The target was a plasmid stabilization system protein from Planctomycetota.

Target sequence (possibly a single domain): MKIHIKKSARKELMKLPDNILIKTFKTILSLSDNPYPGGFDKVEGKDNQLRLWIDKNYRILYGINSNKDRLDIVAIRHKSEKIYK

Starting antibody Fv, numbered sequentially along each chain: VH: EVQLLESGGGLVQPGGSLRLSCAASGFTFMAYQMTWVRQAPGKGLEWVSSISLFGETTYYADSVKGRFTISRDNSKNTLYLQMNSLRAEDTAVYYCAKGTGVGAKSRIFGLWGRGTLVTVSS VL: DIQMTQSPSSLSASVGDRVTITCRASQSISSYLNWYQQKPGKAPKLLIYAASTLQSGVPSRFSGSGSGTDFTLTISSLQPEDFATYYCQQSGSSPPTFGQGTKLEIK

This is the structural model for those sequences.
Amino acid sequence: MKIHIKKSARKELMKLPDNILIKTFKTILSLSDNPYPGGFDKVEGKDNQLRLWIDKNYRILYGINSNKDRLDIVAIRHKSEKIYK
Amino acid sequence: EVQLLESGGGLVQPGGSLRLSCAASGFTFMAYQMTWVRQAPGKGLEWVSSISLFGETTYYADSVKGRFTISRDNSKNTLYLQMNSLRAEDTAVYYCAKGTGVGAKSRIFGLWGRGTLVTVSS
Amino acid sequence: DIQMTQSPSSLSASVGDRVTITCRASQSISSYLNWYQQKPGKAPKLLIYAASTLQSGVPSRFSGSGSGTDFTLTISSLQPEDFATYYCQQSGSSPPTFGQGTKLEIK
């Protein structure tokens, strides 16, 4: 799958601790191969939005386009942050 | 295994063009700023160009501005350097290098390729 | 741009010697100074970063010191494999800049 990282998500990536940043990119690559790994969840009230834990403290929000050929990375948030902004 | 491998060097006439590639393996390529550093025969190291994680920002030495274009393809784990309007003083071994982290860490070069030789001569 | 000046340009030494190479920045770079080793025909290898932090896998005979504008690389007891060219490089501001190099030769 093609990977598209939303501009706001790129900004969030650049604020992550280095070890979390590396784990997040590894997760993005894994999701581009299989977007439905163990532990994924659907975001209530948001069509085509999925979430997955990166570490015990961070979540990734992502989606798949209608053609199922592009992975959209929407946000990367600490567990204490609002996930739906 | 973790490595960088440059290719595309060769002999070219002044005013010519050449495209270098750097293939990355064994690490998460898209997580790192990438850099080209060159070394003229018998001379020291000179930074040439760097590119941010997503390719949104590019940086060039004054000596190559307007002639060289750095790019990356994160889907292919490959860094590129398009070199146009080549001059004799561009003759060098070109290394690709991986930075670590952001800010000043992006300018600490912990992993280097073996280099590829570019010779600009009539 | 921050100019980096190494001294000496070359030196000859014997196995077992203590060797010191200096690097001076044209303006303060705090501790954002890195050292590289390069053998003929090979890529540079990172030895020390942040002025004094040893890269993983680098022998403890290598050490770095300094802050601000003046920095030193020390090899406490020179080994045969240490004959190489050494470069300092500042990473504190863009563009990153290298010293001219110090060629260390066997006496």

All structures and binding effects described here, however plausible, were computed rather than measured.

## Mutant 1

The first mutant combined heavy Y32D in CDR-H1 with heavy F54D in CDR-H2. The starting antibody had no reliable pose, so neither aromatic residue had assignable contacts. The predicted effect was negative, and the starting design remained the running best. The mutant could not be placed reliably either, leaving no contacts to explain the result.

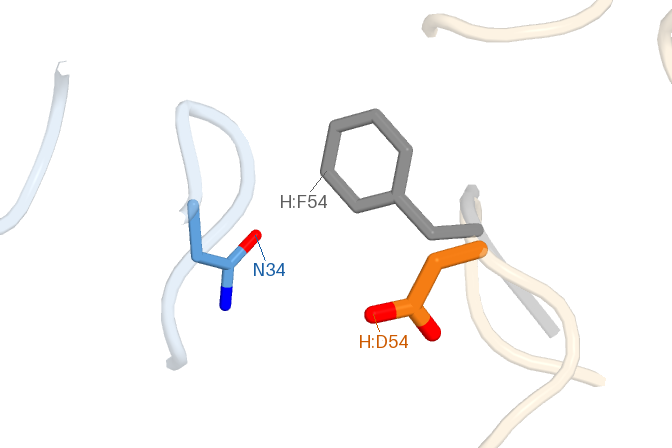
Heavy F54D near target Asn34, with the old binder overlaid on the new pose (old side chain gray, new one orange, target residues blue). Only one of the repeated predictions is pictured each time, with dashes for its possible hydrogen bonds; some don't hold up in repeat predictions, and the text doesn't count them.

## Mutant 2

Heavy T28I + S52D altered the same two loops, again at residues with no known partners. The predicted effect was strongly positive, and both mutations were carried forward. A credible pose emerged, with heavy Ile28 against target Lys26 and heavy Asp52 making no consistent contact. Isoleucine may have suited the hydrocarbon stem of the lysine, although the two mutations' contributions could not be separated.

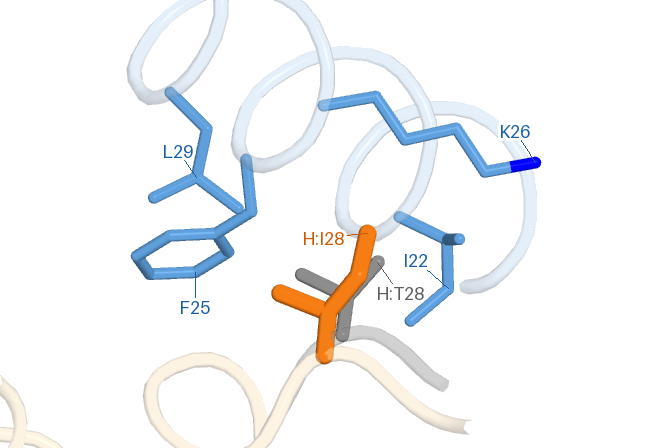
Heavy T28I beside target Ile22, Phe25, Lys26 and Leu29.

## Mutant 3

Heavy E56D + V102K shortened a CDR-H2 glutamate that formed a salt bridge with target Arg10 and replaced a CDR-H3 valine resting on target Met14. With a positive predicted effect, this mutant became the running best. Heavy Asp56 preserved the salt bridge. Heavy Lys102 lay against target Met14 and Leu21, hydrogen-bonded to the Leu16 backbone and paired with Asp18. Lysine probably fitted because it offers both a nonpolar stem and a charged tip, though the shorter acid may also have helped.

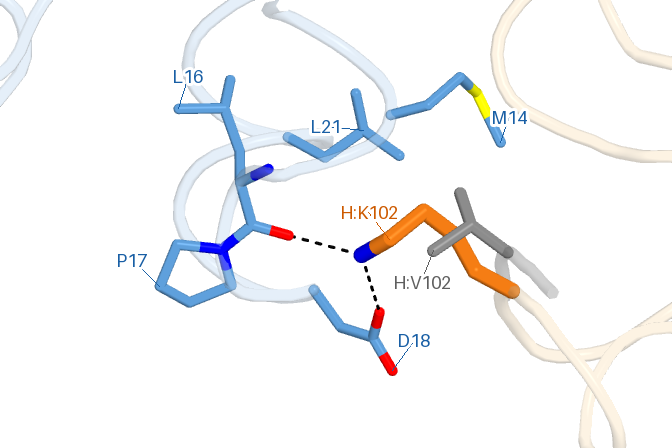
Heavy V102K among target Met14, Leu16, Pro17, Asp18 and Leu21.

## Mutant 4

Heavy I28N + K102R changed the isoleucine, which by now contacted target Lys26 and Leu29, and the lysine bound to Asp18 and its neighbours. The predicted effect was strongly negative. No dependable pose remained. Asparagine may have been too polar for its patch, or arginine's broad guanidinium group may have fitted poorly despite conserving the charge.

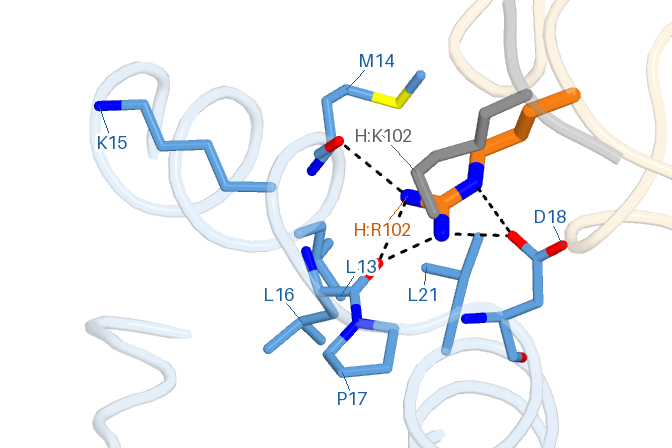
Heavy K102R with target residues Leu13 through Asp18 and Leu21.

## Mutant 5

In heavy Y32W + D56N, the original tyrosine lay against target Ile22 and the aspartate paired with target Arg10. This pair had a negative predicted effect. Heavy Trp32 still met Ile22, but heavy Asn56 only grazed Arg10, and heavy Phe54 lost contact with target Phe25. Since asparagine resembles aspartate in size, the missing charge was a likely cause, though the larger ring may have contributed.

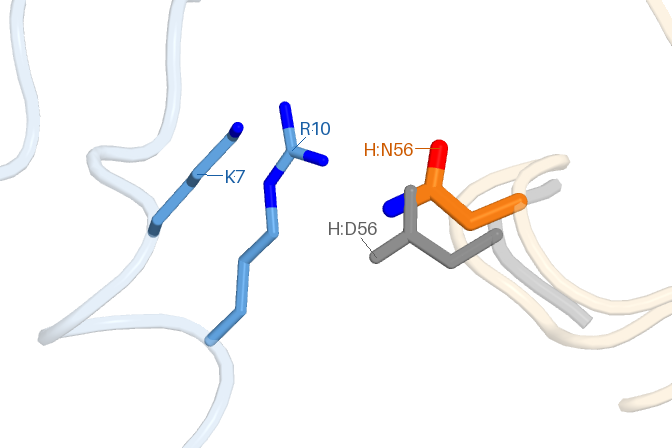
Heavy D56N near target Lys7 and Arg10.

## Mutant 6

Heavy I28L + A31D replaced two CDR-H1 residues facing one target helix, the isoleucine at Lys26 and Leu29 and the alanine at Phe25. The predicted effect was large and negative. The antibody could no longer be positioned with confidence. Burying a carboxylate against an aromatic ring is costly, which made heavy Asp31 the likelier cause.

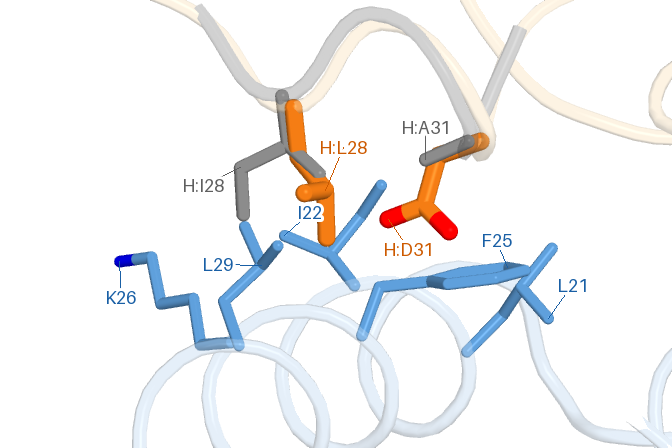
Heavy I28L + A31D overlaid on the earlier pose, with target Leu21, Ile22, Phe25, Lys26 and Leu29.

## Mutant 7

Heavy F54V + D56S reduced two CDR-H2 side chains. The phenylalanine had contacted target Ile5, Arg10, Leu13, Met14 and Phe25, while the aspartate paired with Arg10. A strongly negative effect was predicted. Heavy Val54 reached only Arg10, and heavy Ser56 had no stable partner. The loop had apparently given up both hydrophobic burial and electrostatic attraction.

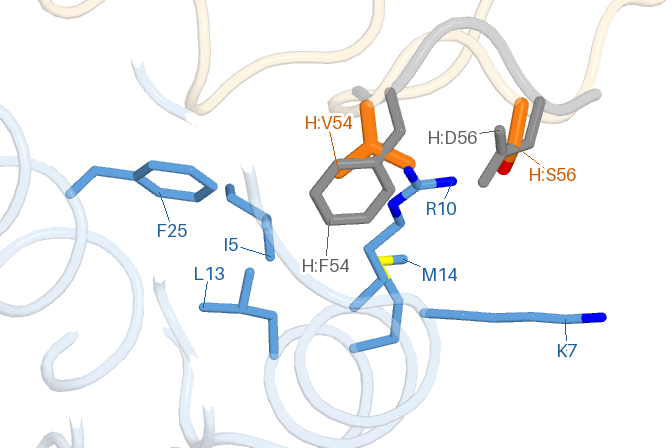
Heavy F54V + D56S with target Ile5, Lys7, Arg10, Leu13, Met14 and Phe25.

## Mutant 8

Heavy Q33D + light S94Y changed residues in CDR-H1 and CDR-L3 that had no persistent contact with the target. The predicted effect was positive, and both mutations entered the running best. Neither new side chain engaged the target, and heavy Phe54 lost its contact with target Phe25, so the contacts did not explain the gain. Altered loop conformation or attraction to this lysine-rich target remained possibilities.

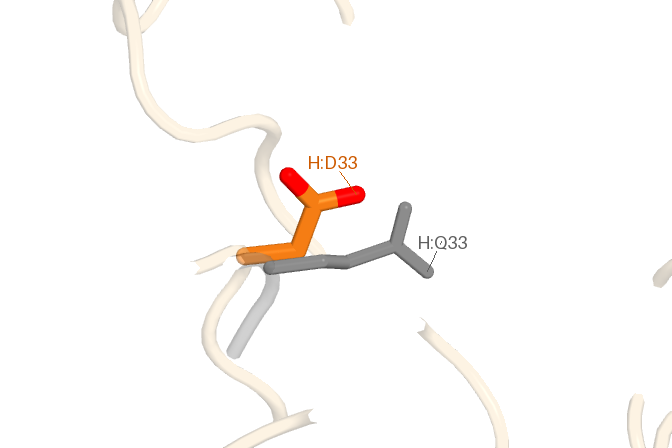
Heavy Q33D, with no target residue close enough to be drawn.

## Mutant 9

Heavy I28L + D56I exchanged the isoleucine on target Lys26 and Leu29 for its isomer and removed the acid paired with Arg10. Here the predicted effect was negative. Heavy Leu28 kept both contacts and added target Phe25, whereas heavy Ile56 merely rested against Arg10. Nonpolar contact seemed a poor substitute for the salt bridge. Leucine's compatibility with a pose also strengthened the suspicion of Asp31 in mutant 6.

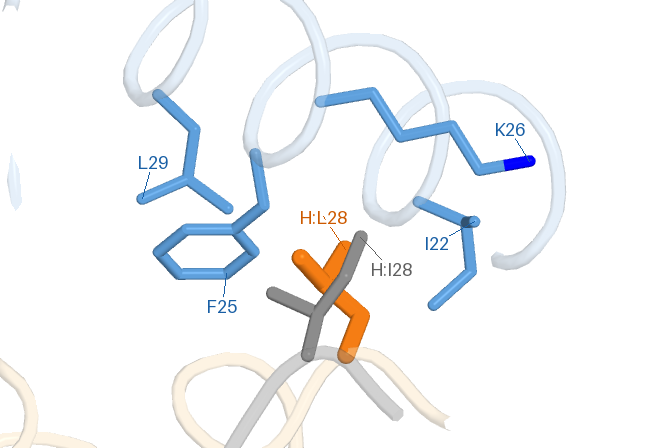
Heavy I28L beside target Ile22, Phe25, Lys26 and Leu29.

## Mutant 10

Heavy I28T + light P95S restored the starting threonine at the contact with target Lys26 and Leu29 and replaced a CDR-L3 proline that had no steady partner. The effect was predicted to be negative. Heavy Thr28 only brushed target Phe25, Lys26 and Leu29, and heavy Met30 lost target Ile3. Light Ser95 stayed unengaged. The smaller, more polar threonine probably loosened CDR-H1 packing, though removing the proline may also have mattered.

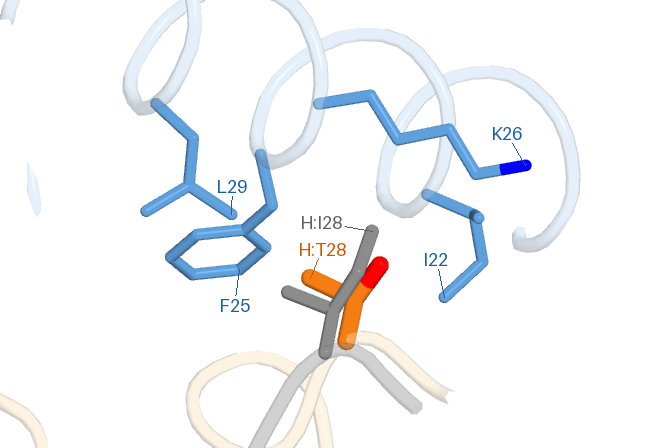
Heavy I28T beside target Ile22, Phe25, Lys26 and Leu29.

## Mutant 11

Heavy L53R + F54R replaced adjacent CDR-H2 residues, the leucine lying on target Met14 and Phe25 and the phenylalanine on Arg10, Leu13 and Met14. The predicted effect proved strongly negative. No trustworthy pose was found. Two positive charges were probably ill suited to a hydrophobic surface bordered by target Arg10.

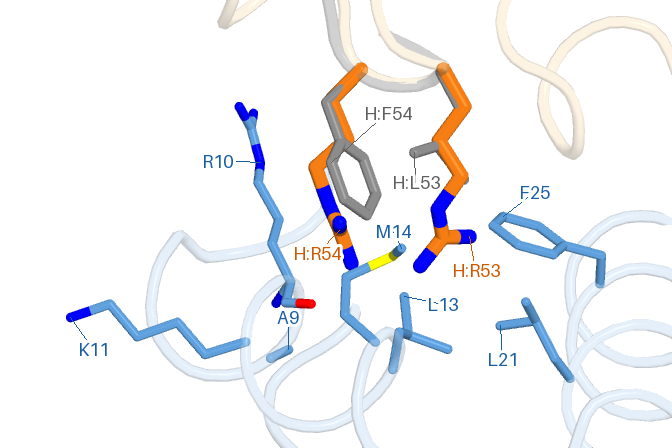
Heavy L53R + F54R overlaid on the earlier pose, with target Ala9, Arg10, Lys11, Leu13, Met14, Leu21 and Phe25.

## Mutant 12

Heavy A31P + K102L replaced the alanine on target Phe25 and the lysine, which paired with Asp18, hydrogen-bonded to the Met14 and Leu16 backbones, and lay against Met14 and Leu21. The pair produced a large negative predicted effect. Heavy Pro31 retained Phe25, and heavy Leu102 touched target Asp18, Leu21 and Ile22 without any polar bonds.

Heavy Phe54 regained target Phe25, but heavy Met30 lost Ile3, heavy Tyr32 lost Ile22, and heavy Lys105 lost its salt bridge to Asp18. Removing the lysine plausibly unseated CDR-H3, while proline may have distorted CDR-H1.

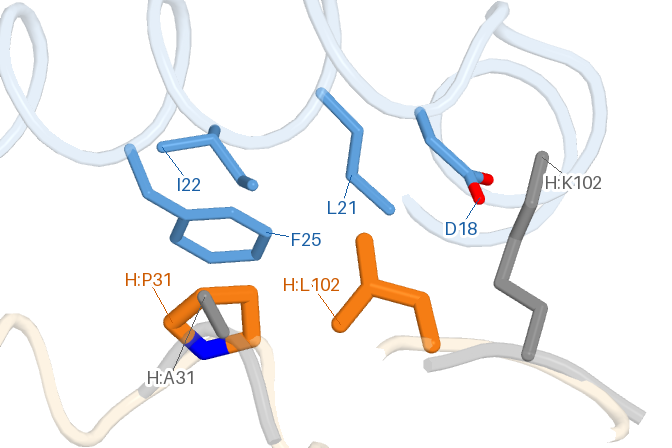
Heavy A31P + K102L with target Asp18, Leu21, Ile22 and Phe25, the old binder overlaid on the new pose.

## Mutant 13

Heavy Y32M + K102V removed the ring lying on target Ile22 and returned the lysine, with its salt bridge and backbone bonds, to the starting valine. The predicted effect was strongly negative. Heavy Met32 scarcely reached Ile22, and heavy Val102 made only marginal contact with target Asp18 and Leu21. Like leucine, valine could not supply the polar bonds, which probably compounded the weaker packing at position 32.

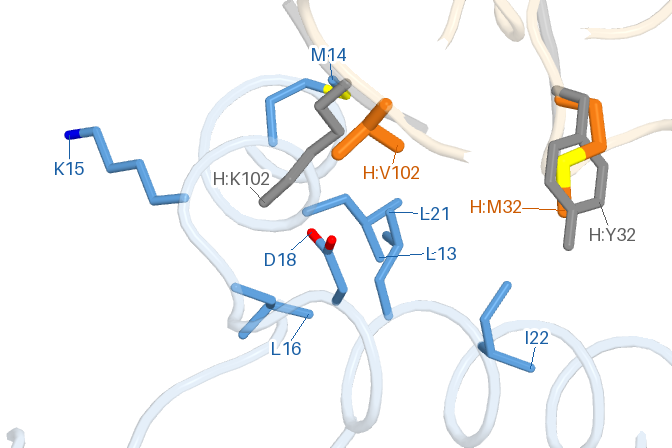
Heavy Y32M + K102V with target Leu13 through Leu16, Asp18, Leu21 and Ile22.

## Mutant 14

Heavy I28D + F54Y introduced an acid at the contact with target Lys26 and Leu29 and a hydroxyl on the ring facing Arg10, Leu13 and Met14. The prediction was of a strongly negative effect. The pose became indeterminate. Despite the nearby lysine, position 28 seemed to need nonpolar bulk, although burial of the tyrosine hydroxyl could also have been responsible.

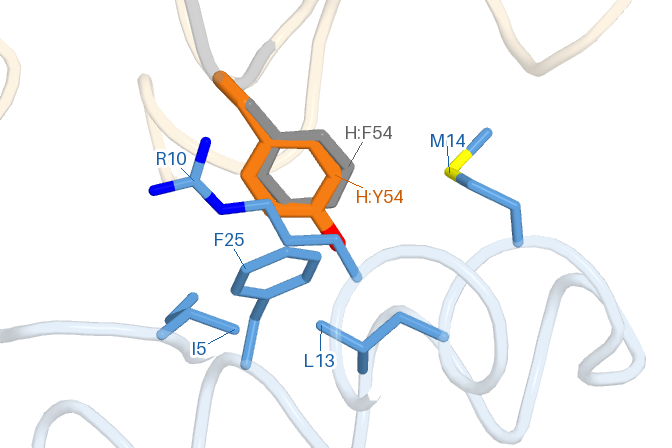
Heavy F54Y overlaid on the earlier pose, with target Ile5, Arg10, Leu13, Met14 and Phe25.

## Mutant 15

Heavy L53S + F54W shrank the residue on target Met14 and Phe25 and enlarged the ring on Arg10, Leu13 and Met14. For this combination the predicted effect was markedly negative. No reliable placement survived. Serine probably left hydrophobic surface uncovered, and tryptophan may have been too bulky to compensate.

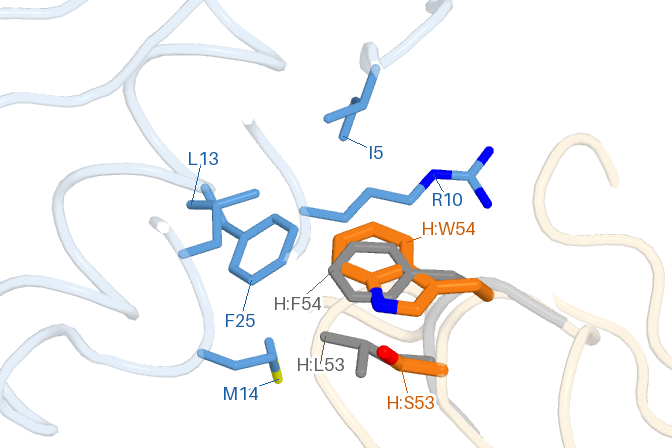
Heavy L53S + F54W with target Ile5, Arg10, Leu13, Met14 and Phe25.

## Mutant 16

Heavy Y32P + F54H replaced the tyrosine against target Ile22 and the phenylalanine against Arg10, Leu13 and Met14. The predicted effect was strongly negative. The model gave no convincing pose. Proline may have bent CDR-H1 while removing its ring, and histidine is smaller and more polar than phenylalanine, so either could have been at fault.

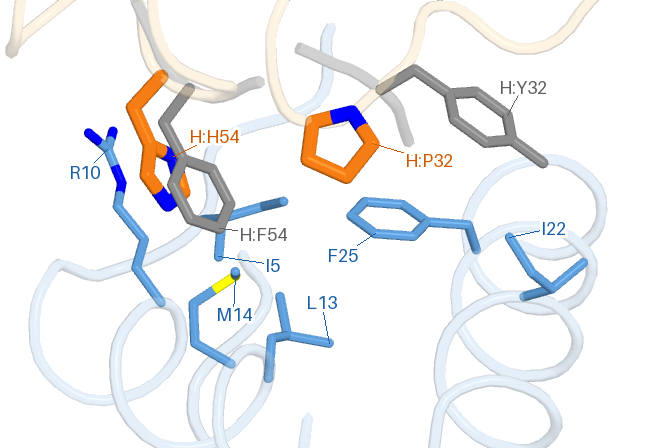
Heavy Y32P + F54H overlaid on the earlier pose, with target Ile5, Arg10, Leu13, Met14, Ile22 and Phe25.

## The final design and the target's preferences

Mutant 8 was the best design overall, carrying heavy T28I + Q33D + S52D + E56D + V102K and light S94Y. It was predicted to be far better than the start and had a confidently modelled interface.

Final sequence: VH: EVQLLESGGGLVQPGGSLRLSCAASGFIFMAYDMTWVRQAPGKGLEWVSSIDLFGDTTYYADSVKGRFTISRDNSKNTLYLQMNSLRAEDTAVYYCAKGTGKGAKSRIFGLWGRGTLVTVSS VL: DIQMTQSPSSLSASVGDRVTITCRASQSISSYLNWYQQKPGKAPKLLIYAASTLQSGVPSRFSGSGSGTDFTLTISSLQPEDFATYYCQQSGSYPPTFGQGTKLEIK

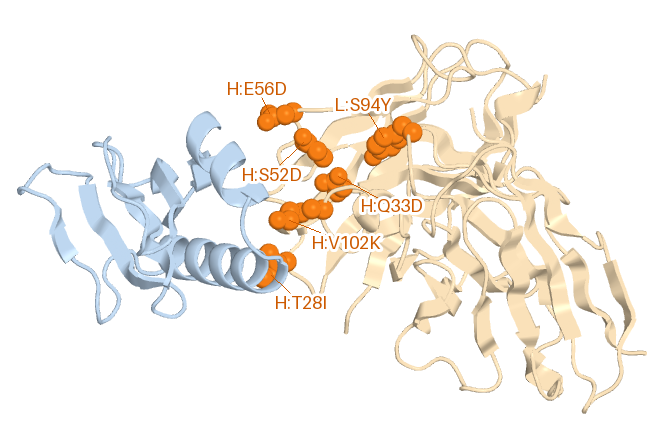
The final complex, with the target pale blue, the binder pale orange and side chains that differ from the start as orange spheres.

The predictions favored a hydrophobic heavy-chain surface laid across the target's helices. In CDR-H1, Ile28 covered target Lys26 and Leu29, Met30 reached Ile3, Phe25 and Leu29, the small Ala31 met Phe25, and the ring of Tyr32 met Ile22. In CDR-H2, Leu53 and Phe54 together covered target Arg10, Leu13, Met14 and Phe25.

Complementary charges flanked this surface. The models favored an acid at heavy 56 for target Arg10, and lysine at heavy 102, which bonded to the target backbone and shared Asp18 with heavy Lys105. Heavy Asp33, heavy Asp52 and light Tyr94 accompanied gains without steady contacts.

Because mutations were always paired, individual preferences remained inferences. The predictions nevertheless argued against polar or charged residues at heavy 28, 31, 53 and 54, proline at heavy 31 or 32, neutralizing heavy 56, and replacing heavy Tyr32, Phe54 or Lys102, even with close chemical relatives.